# Design review: a minibinder against a Brevundimonas phage tail assembly protein

The target is a phage tail assembly protein from an unclassified Brevundimonas.

Target sequence: MTDKTPTAVAVASSNITVVKDSDGRELHIKKLNTLEGAKLTRACGDAASNQPYMIYATLAASVRQIDDTPMQFPKSVDQVESLIGRLDDAGMEAVARWAESLAPQNQDDVWSAAKN

Starting binder sequence: SSYEEFVQKERLEALENAIEIAKKDNLDPDIIEELEELYDELKENPISDEELREKLKSLIEEVRKKIKKRSPLVLVLIIFLLLFVVNAYDSQ

Every structure and outcome here is computed, with a prediction rather than an assay deciding each verdict.

1. The first mutant is N17->W/F80->N. Binder N17, in helix 1, hydrogen-bonds to target Q51 and touches P52, while binder F80, in helix 4, rests against target I55 and A103. The mutant is predicted to engage the target less tightly than the starting design, which remains the incumbent. No reliable pose emerges. Losing either the amide hydrogen bond or the nonpolar ring could be responsible.

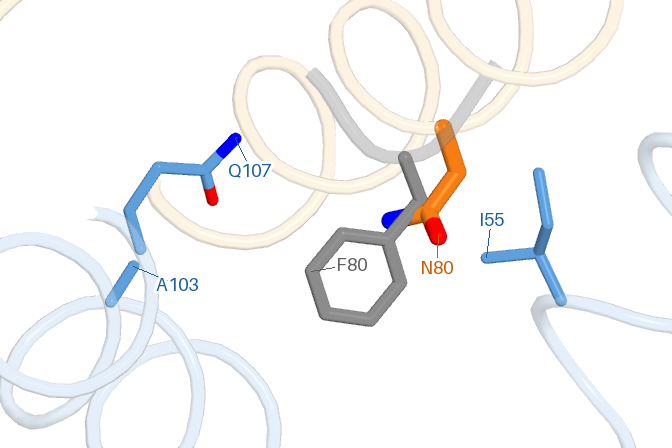
F80->N beside target I55, A103 and Q107, with the old side chain gray, the new one orange and target residues blue. Each close-up shows one of several predicted models, with close polar atoms joined by dashes; the text counts only contacts that most of the models share.

2. In K57->L/L77->M, binder K57 in helix 3 has no stable target contact, and L77 in helix 4 lies against target I55 and Y56. Predicted binding is tighter, and this mutant becomes the incumbent. M77 keeps both contacts and adds target P52, while the pose shifts and binder S71 loses its hydrogen bond to target E93. The longer, flexible methionine may fit this nonpolar patch better, though its effect is not separated from that of L57.

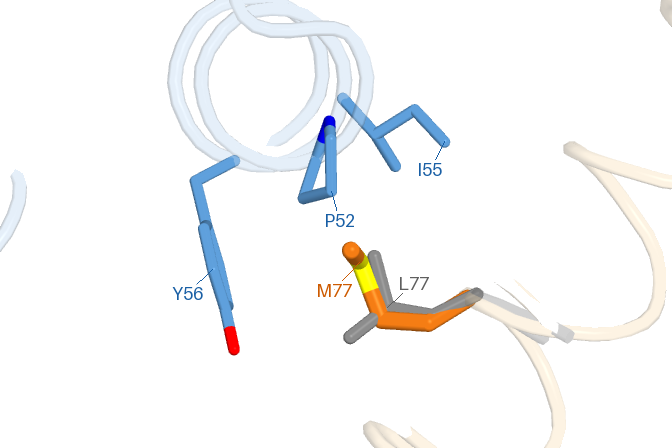
L77->M with target P52, I55 and Y56.

3. Next is E10->Y/E50->Q. Binder E10, in helix 1, hydrogen-bonds to target Q51 through backbone and side chain; binder E50, in helix 3, has no lasting contact. The pair appears to favor modelled binding and is carried forward. Y10 keeps the backbone bond and lies against target Q51. Binder R53 and L57 reach target W111 and Q107, and the S71 bond returns. Removing two negative charges may help near an acidic stretch of the target.

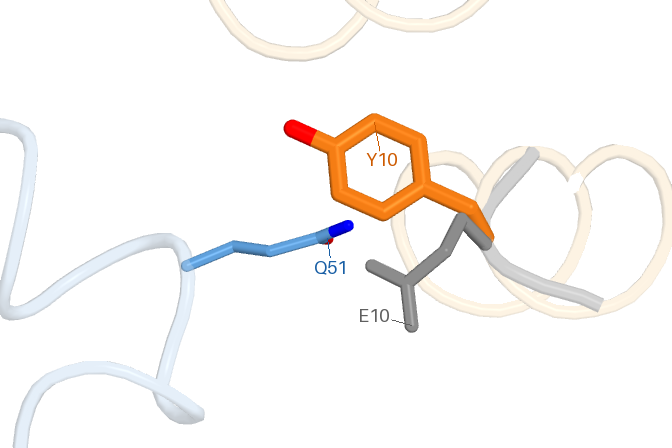
E10->Y with target Q51.

4. P72->A/V76->Y/F84->I alters helix 4 and the loop before it. Binder P72 touches target A96 and R97, V76 sits among target L59, A96, A99 and E100, and F84 meets target Q51 and I55. Against the incumbent, its predicted binding is judged far worse, and it is dropped. The complex is too uncertain to interpret. Tyrosine might crowd the valine's site in this pose, but no single mutation can be blamed.

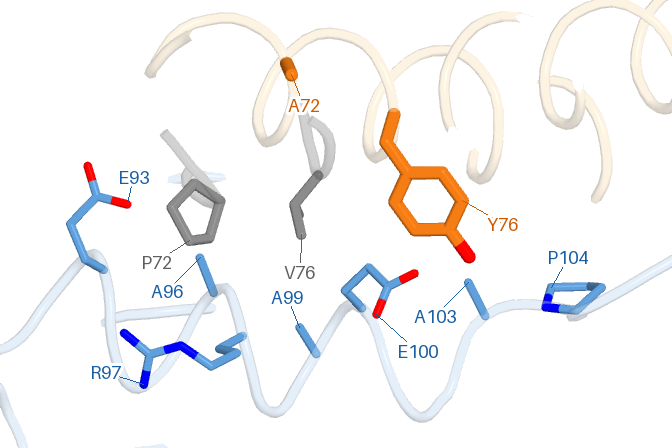
V76->Y and P72->A laid onto the earlier pose, near target E93, A96, R97, A99 and E100.

5. Binder helix 3 is changed by L57->V/R64->I. L57 touches target Q107, V110 and W111, while R64 forms a salt bridge with target E100 and hydrogen-bonds to the backbone of target A103 and P104. What follows is a predicted impairment, so the incumbent stays. Neither replacement holds a target contact, and binder R53 and L83 lose theirs too. Both side chains are probably too short, and isoleucine cannot replace arginine's polar bonds.

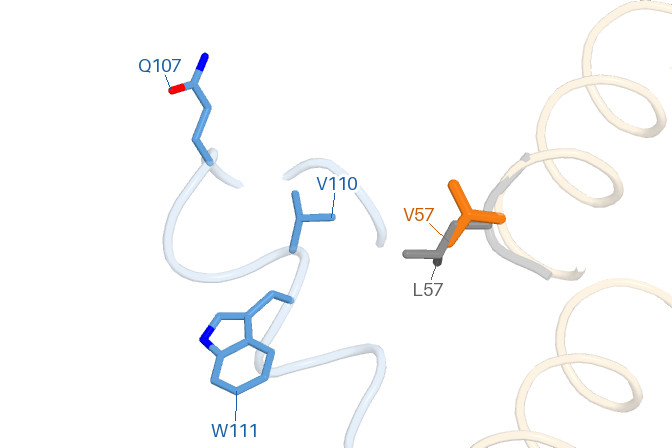
L57->V with target Q107, V110 and W111.

6. In E13->A/Q50->L, binder E13 leans on target Q51 from helix 1, and binder Q50 has no regular partner. The pair seems to hurt computed binding greatly and is set aside. A13 only grazes target Q51, L50 makes no stable contact, and binder R64 loses its bonds to the target backbone. Alanine may leave Q51 poorly supported, although L50 could also disturb how helix 3 sits.

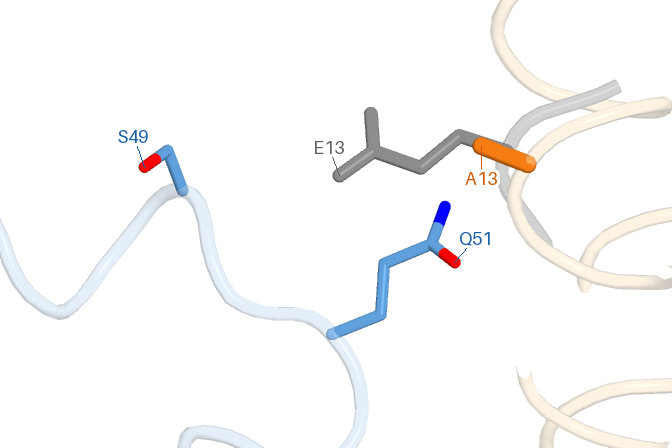
E13->A with target S49 and Q51.

7. The next mutant is Y10->Q/V74->T/V76->Y. Binder Y10 lies against target Q51 with a backbone hydrogen bond, V74 has no stable contact, and V76 touches target L59, A96, A99 and E100. This binder is predicted to engage more tightly and replaces the incumbent. In a shifted pose, Q10 adds a side-chain hydrogen bond to target Q51, and Y76 spans target A96, R97 and E100, hydrogen-bonding to R97. Binder L73 and I79 gain target M92 and E100, while helix 3 loses some contacts. Y76 was also in mutant 4, so its value seems to depend on the accompanying residues.

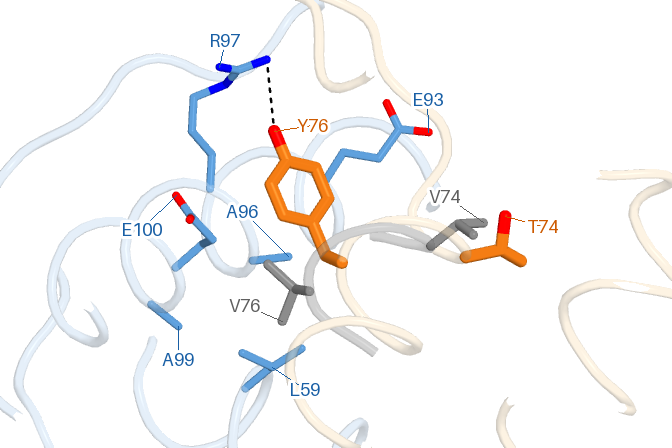
V76->Y and V74->T near target L59, E93, A96, R97, A99 and E100.

8. E13->A/P72->I replaces binder E13, which rests on target Q51, and P72, which now only brushes target E93. Binding is expected to be much looser, and the incumbent stands. There is no dependable pose to inspect. This second large loss involving A13 suggests that the longer glutamate matters beside target Q51, though each instance includes another mutation.

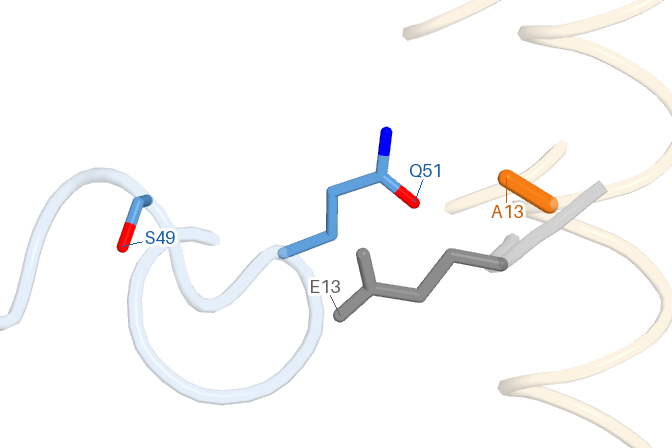
E13->A beside target S49 and Q51.

9. In P72->A/F84->I, both old contacts are faint: binder P72 with target E93, and F84 with target Q51. Together the mutations appear to favor predicted binding, and both are kept. I84 settles against target Q51, while A72 remains marginal. The pose moves, binder S71 hydrogen-bonds to target E93, and Y76 trades its bond to target R97 for contact with E93. The smaller isoleucine may allow a closer fit. All three mutations of mutant 4 are now in the incumbent, which differs from that mutant only by Q10 and T74.

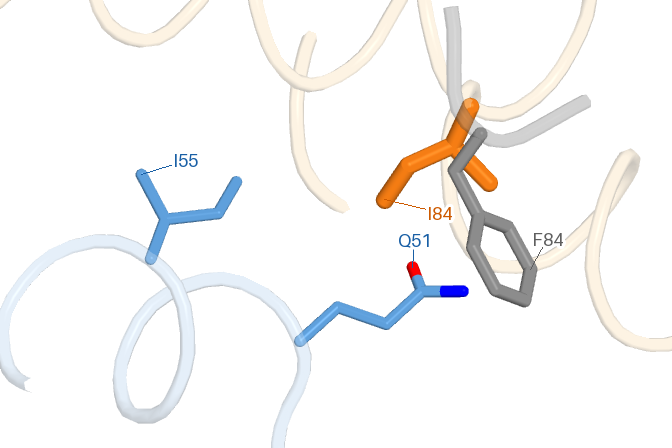
F84->I with target Q51 and I55.

10. A14->I/E61->M/Y76->D involves three binder helices. A14 makes a backbone hydrogen bond to target Q51, E61 has no lasting contact, and Y76 covers target E93, A96, R97 and E100. Modelled binding is judged far worse than the incumbent's, and the mutant is discarded. No trustworthy pose results. Aspartate plausibly suffers between two target glutamates, and isoleucine may crowd target Q51.

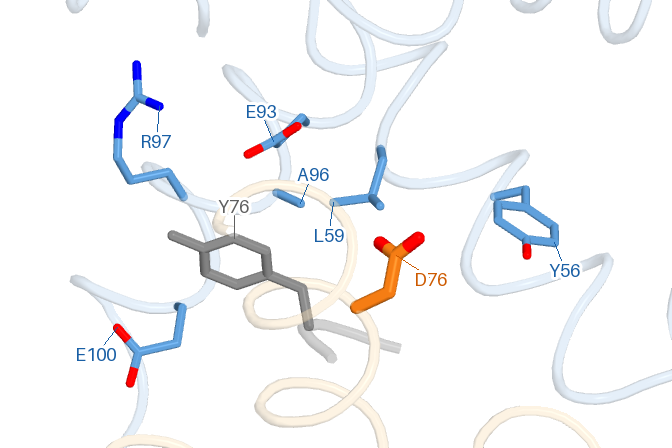
Y76->D laid onto the earlier pose, near target Y56, L59, E93, A96, R97 and E100.

11. The binder is changed by Q8->R/R11->Q/E33->K, at positions in helices 1 and 2 without stable target contacts. The prediction shows essentially no net effect, and the incumbent is retained. The new residues also stay off the target, which probably explains the tolerance for altered charge. Binder R64 gains a hydrogen bond to the backbone of target P104 without evident benefit.

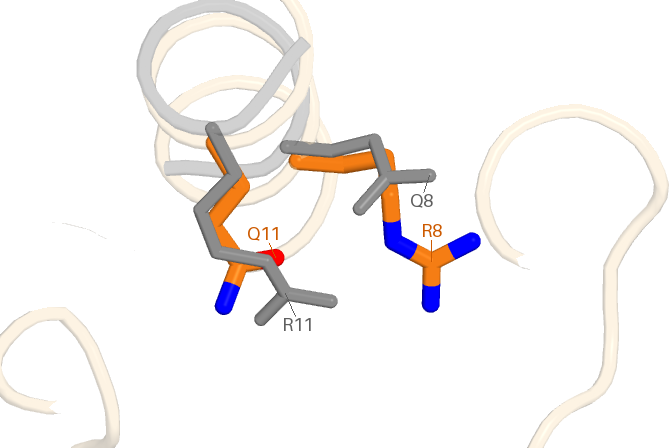
Q8->R and R11->Q, with no target residue close enough to draw.

12. In Q10->E/F80->L, binder Q10 hydrogen-bonds to target Q51, and F80 nestles among target I55, L59, A96, A99 and E100. The pair seems to hurt predicted binding severely and is not kept. E10 scarcely reaches target Q51, and binder I84 loses it too. L80 retains target I55, L59 and A99 only. Unlike glutamine, a charged glutamate side chain cannot donate a hydrogen bond, which may matter here. However, E10 did bond to Q51 in the starting design, and the smaller leucine may share the cost.

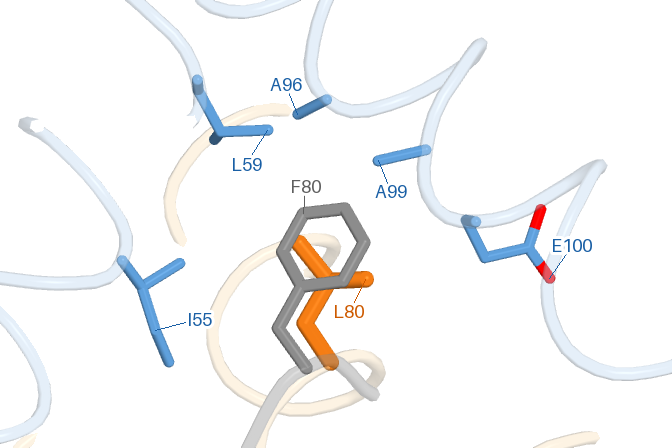
F80->L with target I55, L59, A96, A99 and E100.

13. A72->K/I84->L revisits binder A72, which skims target E93, and I84, which sits against target Q51. The mutant is predicted to engage about as tightly as the incumbent, which stays. K72 still only skims target E93, forming no salt bridge, and L84 preserves the contact with target Q51. Either aliphatic side chain seems adequate at position 84.

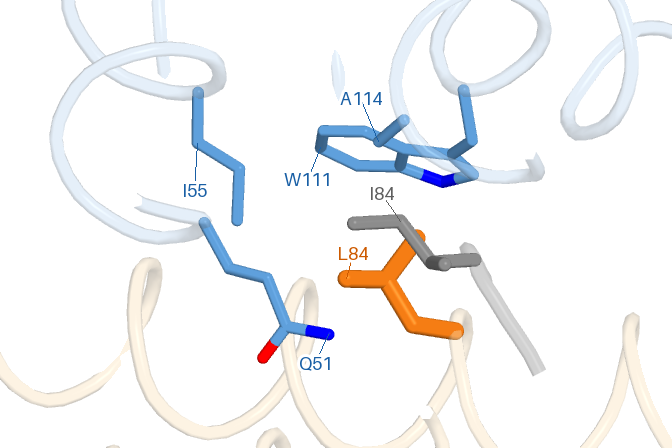
I84->L near target Q51, I55, W111 and A114.

14. Of the binder residues replaced in E61->P/I79->V/S91->N, only I79 has a stable partner, target E100. Computed binding is looser, so the incumbent holds. V79 hardly reaches target E100. The pose shifts, bringing binder A72 onto target E93, A96 and R97, while binder I21, L73 and Y76 lose target P52, M92 and E93 respectively. Proline may distort helix 3, and the shorter valine may add to the loss.

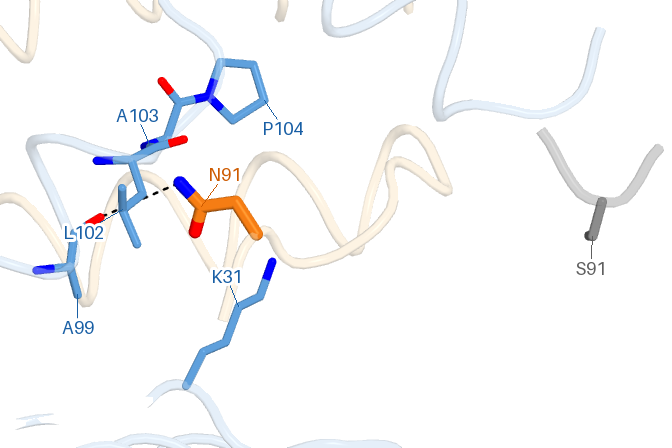
S91->N, with the old binder laid onto the new pose, near target K31, A99, L102, A103 and P104.

15. E54->K/F80->Q/S91->D pairs two binder positions lacking stable contacts with F80, which touches target I55, L59, A96, A99 and E100. The combination appears neutral for predicted binding and is not adopted. Q80 keeps only target I55, and the surrounding contacts shift as in mutant 14. The contacts do not explain why so much lost packing costs so little, but phenylalanine is evidently not indispensable in this combination.

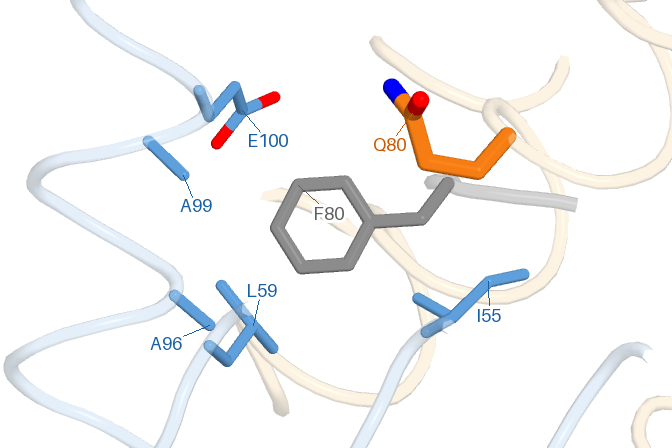
F80->Q with target I55, L59, A96, A99 and E100.

16. L52->A/I67->L changes two residues of binder helix 3, neither in steady contact with the target. Its computed binding is judged far worse, and the incumbent remains. The new residues make no stable contact either. The same contact changes appear as in mutants 14 and 15, so they cannot account for the size of the loss. Weaker packing within the binder is one possibility.

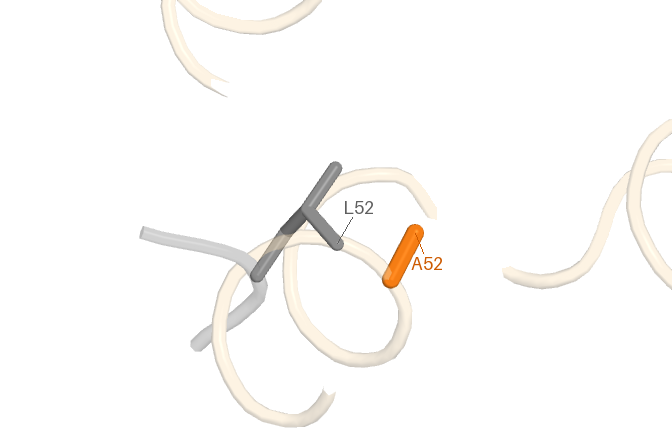
L52->A, with no target residue within drawing range.

17. The binder is changed by F6->Y/S91->N, near its two ends, where neither residue holds on to the target. No appreciable change in binding is predicted, and the incumbent is kept. Both replacements stay clear of the interface, which probably explains their tolerance. As in mutant 11, binder R64 gains a bond to the backbone of target P104 with no apparent reward.

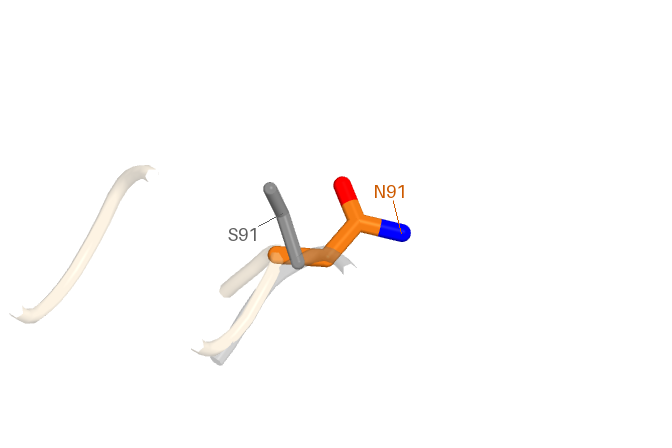
S91->N, with no target residue near enough to show.

18. In Q10->E/R53->A, binder Q10 hydrogen-bonds to target Q51, and R53 lightly touches target W111. The pair seems to hurt modelled binding badly and is rejected. No reliable complex is obtained. Both mutants carrying Q10->E suffer large losses, which points toward a preference for the neutral amide, though a contribution from A53 cannot be excluded.

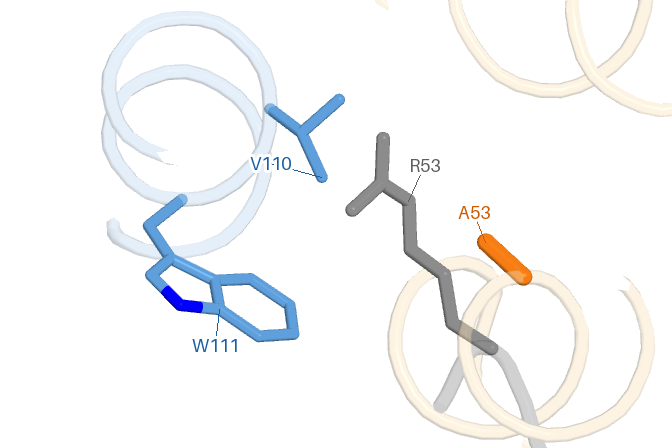
R53->A laid onto the earlier pose, near target V110 and W111.

The best design overall is mutant 9, which differs from the start by E10->Q/E50->Q/K57->L/P72->A/V74->T/V76->Y/L77->M/F84->I. It is predicted to bind far better than the starting design, with a confidently modelled interface.

Final binder sequence: SSYEEFVQKQRLEALENAIEIAKKDNLDPDIIEELEELYDELKENPISDQELREKLLSLIEEVRKKIKKRSALTLYMIIFLLLIVVNAYDSQ

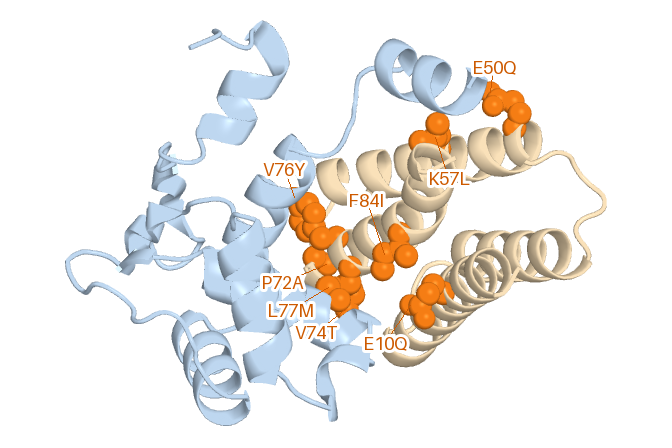
The final complex, with the target pale blue, the binder pale orange and side chains that differ from the start as orange spheres.

The predictions favor a binder that surrounds target Q51. Binder Q10 and N17 offer it amides, A14 supplies a backbone hydrogen bond, and E13 and an aliphatic residue at 84 lie against it. On the neighboring nonpolar surface of target P52, I55, Y56, L59 and M92, they favor hydrophobic side chains: binder I21, L73, M77, F80 and L81. F80 has broad contacts, although glutamine is tolerated there in one combination.

Along target E93 to E100, the favored arrangement is a tyrosine at binder position 76, a serine hydroxyl at 71 for target E93, and binder R64 and I79 at target E100. The tyrosine succeeds only alongside binder Q10 and T74, so these are best carried together.

The predictions disfavor mutants that return glutamate to binder position 10, trim E13 to alanine, add bulk at 14 or 17, remove R64 or place an acid at 76. They also counsel against putting proline in helix 3 or trimming its leucines, even away from the target. Each of these preferences is inferred from mutations made in combination, and may change with the rest of the binder.